Engineer: The target is an SCP2 domain-containing protein from Cytophagales: MTINDYFEKLTTKINPSDLEGISTKINFDLKGKEMHLVVKDGTLTANEGLADEAEVSITAKEEDLLSIINGDTNPMMAMMMGKIKISNPAAMMKYAKLLGLM

The starting binder is a nanobody, numbered sequentially along its chain: QWQLVESGGGLVQAGGSLRLSCTASGFTFPILAMGWYRQTAGNEREWVAFITSGGTTKYADSVEGRFTISRDNAKNTVYLQMNSLKPEDTAVYYCAALEELGSGWFSALYWGQGTPVTVSS

Modelled complex:
Amino acid sequence: MTINDYFEKLTTKINPSDLEGISTKINFDLKGKEMHLVVKDGTLTANEGLADEAEVSITAKEEDLLSIINGDTNPMMAMMMGKIKISNPAAMMKYAKLLGLM
Amino acid sequence: QWQLVESGGGLVQAGGSLRLSCTASGFTFPILAMGWYRQTAGNEREWVAFITSGGTTKYADSVEGRFTISRDNAKNTVYLQMNSLKPEDTAVYYCAALEELGSGWFSALYWGQGTPVTVSS
Repeated sequence: MTINDYFEKLTTKINPSDLEGISTKINFDLKGKEMHLVVKDGTLTANEGLADEAEVSITAKEEDLLSIINGDTNPMMAMMMGKIKISNPAAMMKYAKLLGLM
Repeated sequence: QWQLVESGGGLVQAGGSLRLSCTASGFTFPILAMGWYRQTAGNEREWVAFITSGGTTKYADSVEGRFTISRDNAKNTVYLQMNSLKPEDTAVYYCAALEELGSGWFSALYWGQGTPVTVSS
């Protein structure tokens, strides 16, 4: 799975009912590629660049993020090794399942 | 109230050795792993090594073979033995602990105050 496949799945495969009541922005700084998600009014869109007021920012190389998504790398170990940085871990608890990171 | 207390930093000549220690106390939940980061001025902290509660160790490529992390579970203390030190090892060294608040993403990473290490040529 590529990083483009990941964002495509988020934008096209998520059940709209799972987005109900959610209003947030989530940044992905992938060290050479910048994206952000906007969840609002039952929709999820993926956009180029970083949003200025994101609730959560995720920083990781594409390969490291994909390794976590694929279940090849334990998220706790990745955090200890500095392979992934989360700006707001408490807020991440609300969105980790939605993002396919649980 | 939780604490991470580092010691062992200082000035050493290149080729020399230092041993850092960090004692954890006052955490409410189990500590899954402890480790070390380091930071130079103007840069982000970088990971150096960690050891899990089960004894598994991992090292950054830049220090593997020169640094050894170990733990004393009875004292809740981790050590970083730093051998064959180079000027590029000069940094503030931070103890880090990963406390289990839940599973997966429900773990929190905590930091000590840092202990400076200077390696002179």

Analyst: All structures and binding effects here are computed predictions, not experimental findings.

Engineer: Is binding impaired by Ser103Gly, in the binder's CDR3?

Analyst: Not at all; it's predicted to be greatly enhanced, and this becomes the baseline. Ser103 has no stable contact, and the glycine only grazes target Met102, so the benefit probably comes from freeing the loop to settle differently. Binder Trp105 loses its packing and hydrogen bond with target Leu101 and bonds to the backbone of target Pro89 instead. Binder Ala33 and Glu100 replace Leu32 against target Met76.

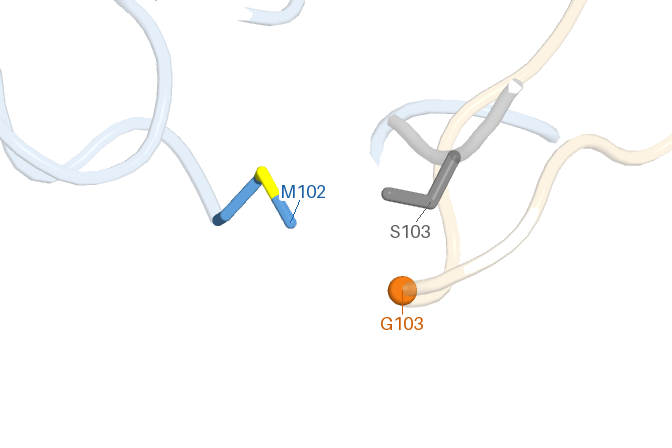
Ser103Gly beside target Met102, with the old binder laid onto the new pose, the old side chain gray, the new one orange and the target blue. Each close-up shows one of several predicted models, with close polar atoms joined by dashes; a bond that most other predictions lack is treated as absent in the text.

Engineer: Would Phe106Ile, also in CDR3, count as an affinity-maturing mutation?

Analyst: No, it sharply erodes predicted affinity. In the baseline, Phe106 lies against target Pro75, Met76, Met79, Ile86 and Pro89. With isoleucine, no reliable bound arrangement emerges. A smaller, branched side chain probably cannot cover this hydrophobic patch as the ring does.

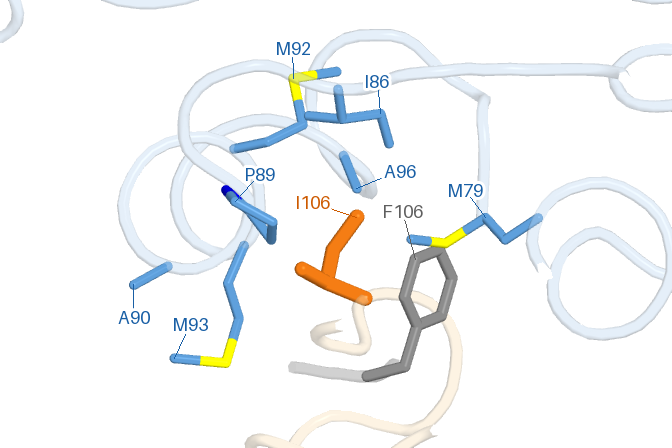
Phe106Ile with nearby target residues, including Met79, Ile86, Pro89 and Met93.

Engineer: Weaker or stronger: the binder with Leu101Tyr in its CDR3?

Analyst: Much weaker, by prediction. The leucine rests on target Met93, whereas the tyrosine variant cannot be placed with confidence. A longer, rigid ring with a polar tip may fit poorly against that methionine.

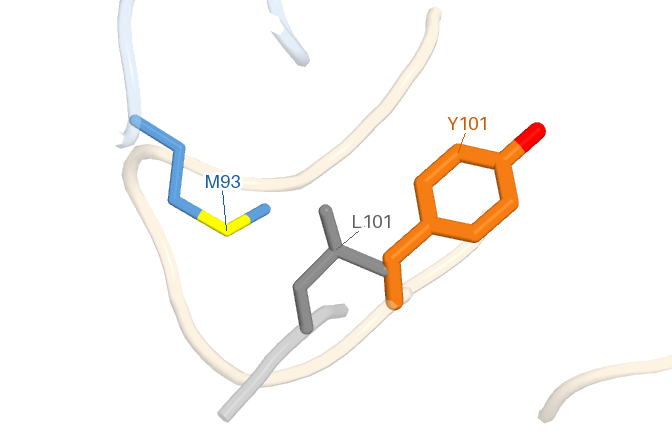
Binder mutation Leu101Tyr beside target Met93.

Engineer: What does Gly102Asn, next along the loop, do to affinity?

Analyst: It reduces computed affinity severely. Gly102 just brushes target Met93, and asparagine leaves the binding geometry uncertain. With so little contact to lose, the likelier cause is that the loop needs glycine's small size or backbone freedom.

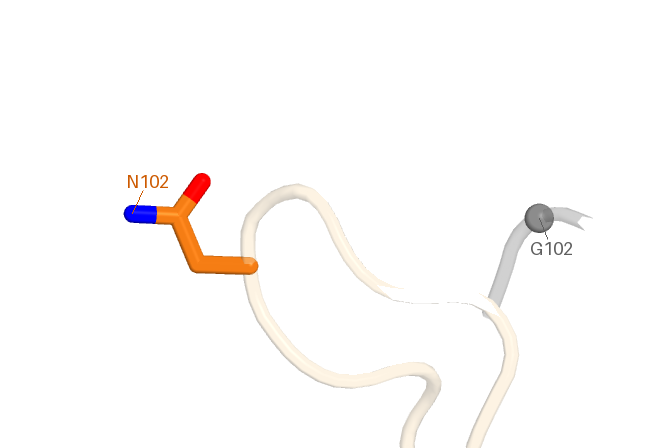
Gly102Asn laid onto the baseline pose, with no target residue close enough to draw.

Engineer: What consequence does Leu98Tyr, early in CDR3, have for binding?

Analyst: Binding is expected to become far weaker. Leu98 nestles against Met76 and Met80 on a target helix, and tyrosine yields no convincing complex. Its ring may crowd those methionines or bury a hydroxyl without a partner.

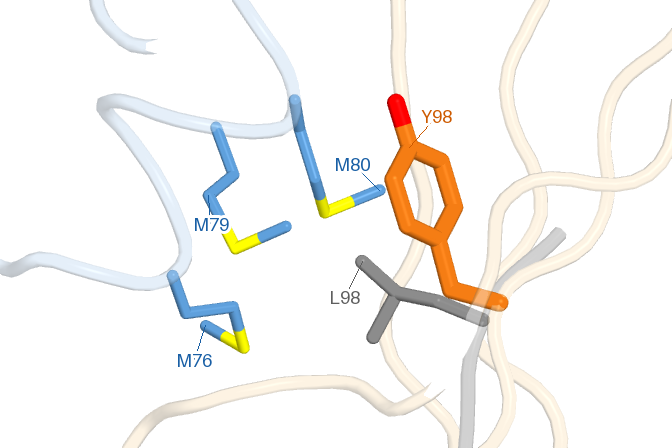
Leu98Tyr with target Met76, Met79 and Met80.

Engineer: How does Phe106Leu alter the binder's interaction with the target?

Analyst: The modelled interaction is greatly diminished. The ring's contacts, from target Pro75 across to Pro89, give way to an uncertain placement. Leucine is hydrophobic too, which suggests that greasiness alone is insufficient here.

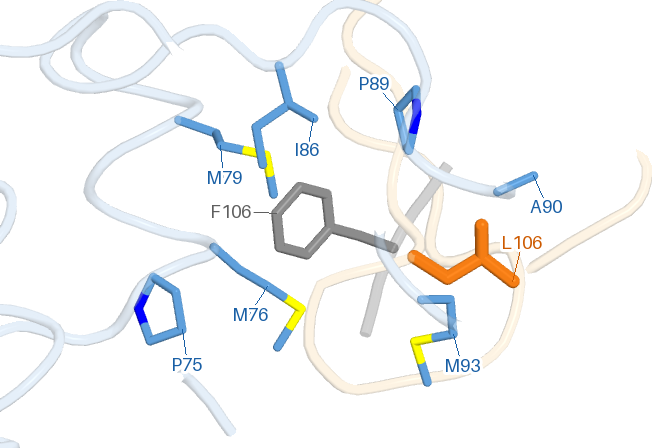
Phe106Leu among target residues including Pro75, Met76, Met79, Ile86 and Pro89.

Engineer: Is binding impaired by Phe50Thr, in CDR2?

Analyst: Yes, heavily, according to the prediction. Phe50 covers Met77, Met80 and Met81 of the target, while the threonine variant finds no dependable fit. Aromatic rings pair well with methionine's polarizable sulfur, and a short polar side chain probably cannot substitute.

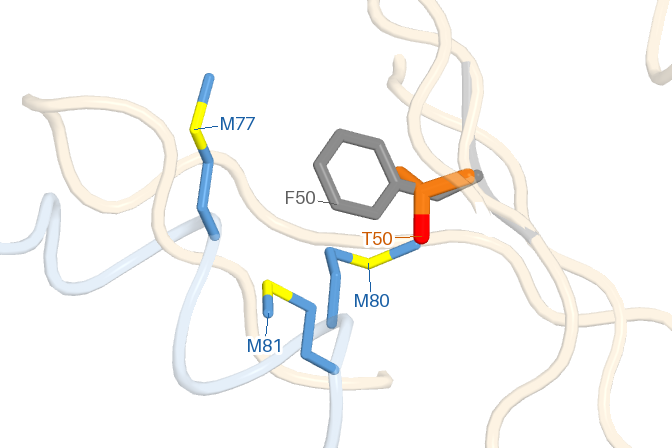
Phe50Thr laid onto the baseline pose, with target Met77, Met80 and Met81.

Engineer: Would Lys58Leu, also in CDR2, be considered affinity-maturing?

Analyst: No, predicted affinity falls steeply. Lys58 leans on target Met81, and with leucine the binder's position is unresolved. Lysine can lay its long carbon chain against methionine while keeping its charge in water, a combination that may matter here.

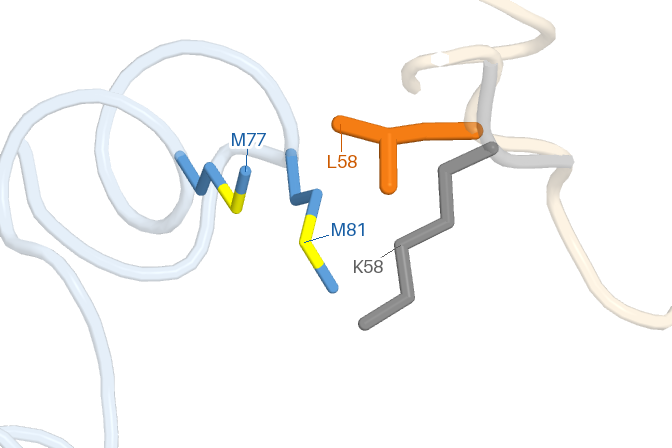
Lys58Leu overlaid on the baseline pose, with target Met77 and Met81.

Engineer: Weaker or stronger: the binder with Leu98Ala?

Analyst: Weaker in the prediction. Alanine keeps the contact with target Met80 but no longer reaches Met76, where binder Leu32 also replaces Ala33. Binder Trp105 loses its hydrogen bond to target Pro89, and binder Phe106 leaves target Pro75. Taken with the tyrosine step, this suggests that a medium aliphatic side chain fits best.

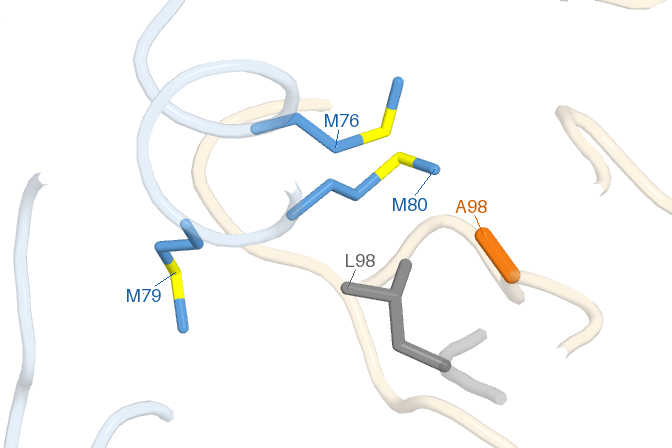
Leu98Ala with target Met76, Met79 and Met80.

Engineer: What does Phe106Met do to the binder's affinity?

Analyst: It greatly reduces predicted affinity. Methionine abandons the ring's broad patch and settles on target Met93. Binder Tyr37 gains hydrogen bonds to the target backbone at Met79 and Gly82, but binder Ala33 and Glu100 leave target Met76, and Trp105's bond to target Pro89 goes. The ring may help position the surrounding loop.

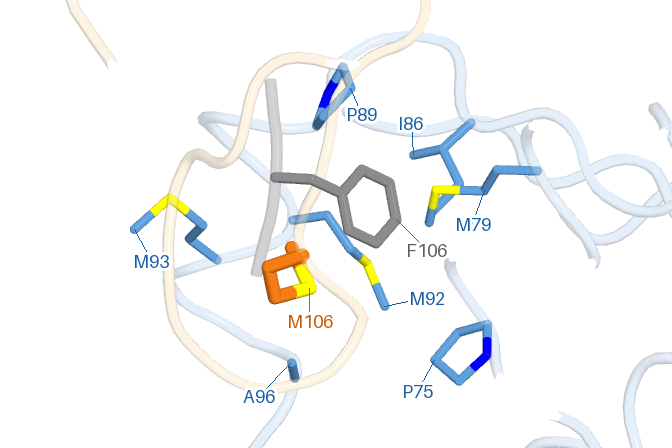
Phe106Met with target residues including Pro75, Met79, Ile86, Pro89 and Met93.

Engineer: What consequence does Ser107Ile, in CDR3, have for binding?

Analyst: Modelled binding becomes weaker. Serine skims target Pro89, and isoleucine merely skims Pro89 and Ala90. Binder Gly104 gains a backbone hydrogen bond with target Met76, but binder Ala33, Ala108 and Leu109 lose their respective contacts with target Met76, Pro89 and Met80. The added bulk seems to disturb other packing while contributing little.

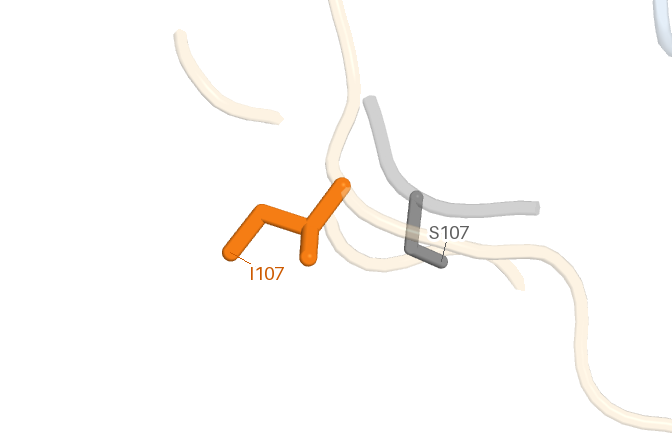
Ser107Ile, with no target residue near enough to show.

Engineer: State how the binder's Phe50Tyr mutation alters the interaction.

Analyst: It is predicted to be strongly diminished. Only a hydroxyl is added, yet the fit against target Met77, Met80 and Met81 gives way to no trustworthy arrangement. This nonpolar site may lack room or a partner for that group.

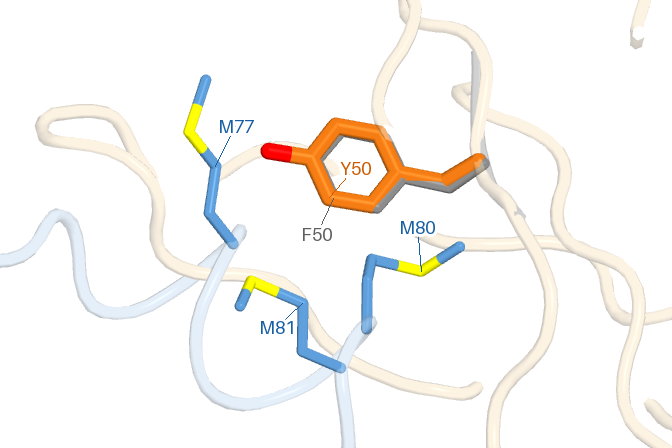
Phe50Tyr superposed on the baseline pose, with target Met77, Met80 and Met81.

Engineer: Is binding impaired by Ala33Trp, in CDR1?

Analyst: Yes, the predicted impairment is large. Alanine touches target Met76, and tryptophan reaches Met77 and Met80 too. However, binder Trp105 loses target Met93 and its bond to Pro89 while gaining target Leu101, and binder Phe106 trades target Pro75 for Met93. The extra contact apparently costs CDR3 its better fit.

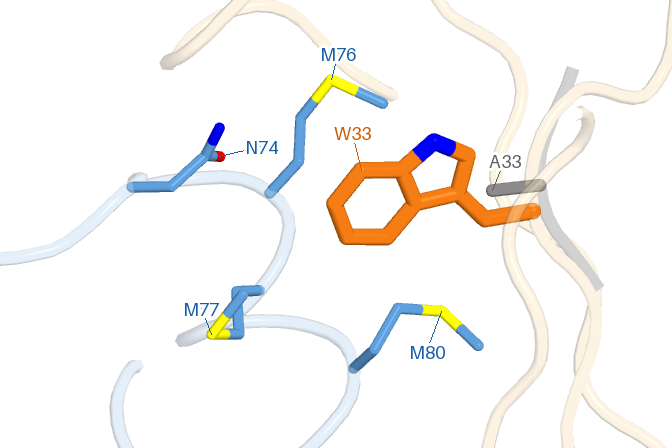
Ala33Trp with target Asn74, Met76, Met77 and Met80.

Engineer: Would Phe50Leu mature the binder's affinity?

Analyst: No, it erodes computed affinity drastically. Where phenylalanine spans target Met77, Met80 and Met81, leucine gives no credible placement. With threonine and tyrosine also losing, the site appears to need a ring that is both flat and nonpolar.

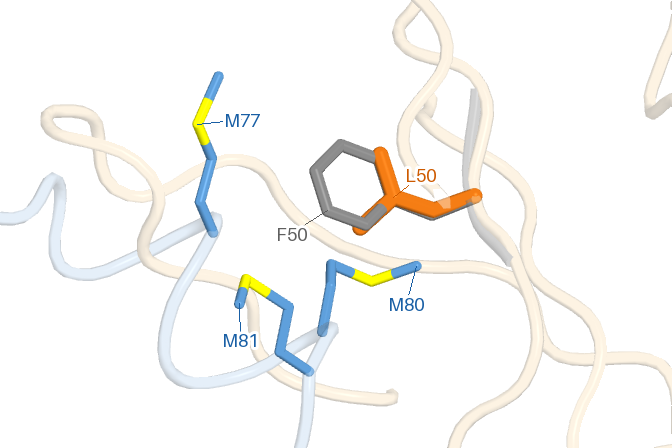
Phe50Leu laid onto the baseline pose, beside target Met77, Met80 and Met81.

Engineer: Weaker or stronger: the binder with Met34Trp in CDR1?

Analyst: Far weaker, as modelled. Either side chain only grazes target Met80. Binder Tyr37, Leu101 and Trp105 gain packing, but Ala33 and Glu100 come off target Met76, and Trp105 loses its bond to target Pro89. Position 34 usually faces a nanobody's core, so tryptophan may shift the loops from within.

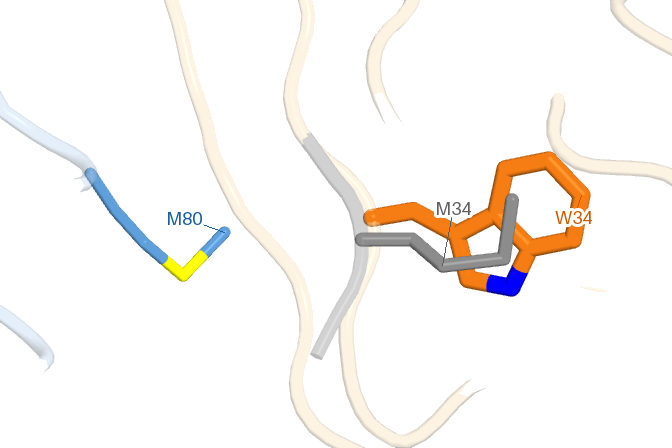
Met34Trp beside target Met80.

Engineer: What does the binder's Lys58Gln mutation do to affinity?

Analyst: It reduces expected affinity by a wide margin. Lysine's contact with target Met81 is replaced by no well-defined complex. Both glutamine and leucine remove charge and shorten the side chain, and the contacts don't reveal which matters.

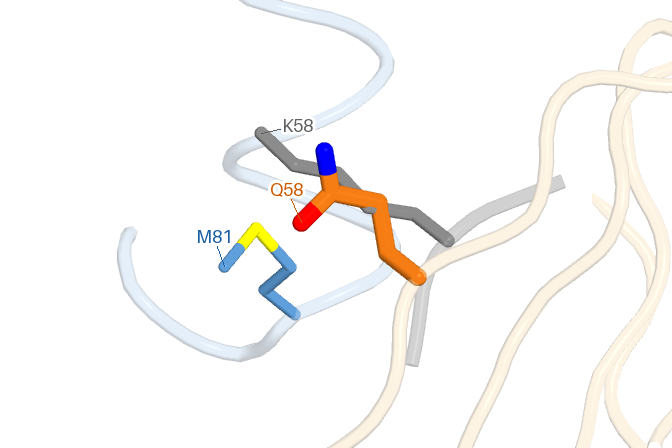
Lys58Gln beside target Met81.

Engineer: What consequence does Phe106Val in the binder have?

Analyst: Predicted binding becomes weaker. Valine contacts target Met93 instead of the ring's wider patch, and binder Leu32 replaces Ala33 and Glu100 at target Met76. Binder Tyr37 gains a bond to the target's Gly82 backbone, and binder Leu101 reaches target Pro89. Losing the ring again seems costly, though the contacts don't clearly explain why valine suffers less than the other replacements.

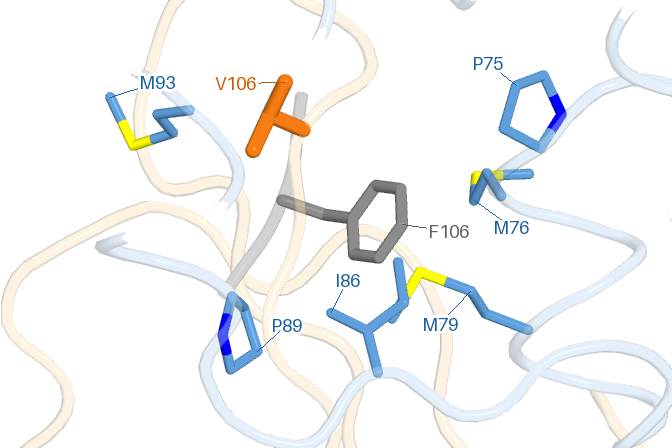
Phe106Val with target Pro75, Met76, Met79, Ile86, Pro89 and Met93.

Engineer: How does Ala108Ile, in CDR3, alter the interaction?

Analyst: The predicted interaction is enhanced, making this the new baseline. Alanine rests on target Pro89, yet isoleucine has no lasting target contact. The binder shifts: its Trp47 and Lys58 gain target Met77, and its Phe50 exchanges target Met81 for Met76. Binder Ala33 leaves target Met76, and binder Tyr37 loses its bond to the target's Met80 backbone. The benefit seems indirect, perhaps through a reshaped loop.

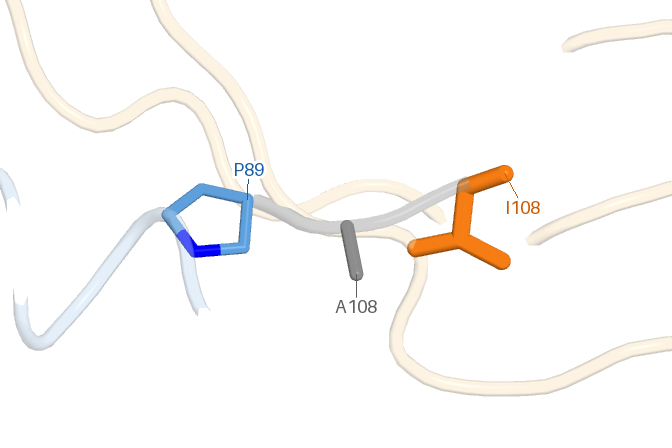
Ala108Ile beside target Pro89.

Engineer: Which design is best overall?

Analyst: The one carrying Ser103Gly and Ala108Ile, the only mutations kept. It is predicted to bind far better than the start, with moderate confidence in its interface: QWQLVESGGGLVQAGGSLRLSCTASGFTFPILAMGWYRQTAGNEREWVAFITSGGTTKYADSVEGRFTISRDNAKNTVYLQMNSLKPEDTAVYYCAALEELGGGWFSILYWGQGTPVTVSS

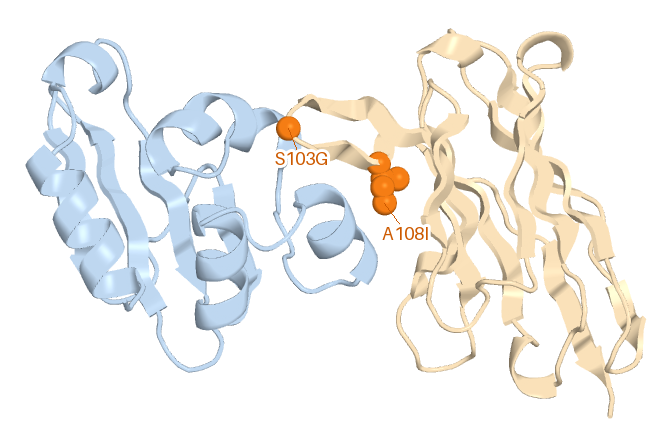
The whole final complex, with the target pale blue, the binder pale orange, and Ser103Gly and Ala108Ile as orange spheres.

Engineer: What does this target want from a binder?

Analyst: The predictions favor aromatic side chains against its methionine-rich helices. In the final design, binder Trp105 sits among target Ile68, Pro75, Met79, Ile84, Ile86, Met92, Met93 and Leu101, hydrogen-bonding to that leucine's backbone. Binder Phe106, Phe50 and Trp47 together cover target Met76, Met77, Met79 and Met80. Around them, binder Leu101 meets target Pro89, Ala90 and Met93, and binder Lys58 meets target Met77. Binder Glu44 forms a salt bridge with target Lys85, and binder Gly104 shares a backbone hydrogen bond with target Met76.

On the binder, they favor phenylalanine at 50 and 106, leucine at 98 and 101, lysine at 58, glycine at 102 and 103, and isoleucine at 108. Glu44, Trp47, Gly104 and Trp105 are never varied, so their importance is inferred from contacts alone. The predictions argue against replacing either phenylalanine, even conservatively, putting tyrosine in place of those leucines, or adding bulk at 33, 34 or 107.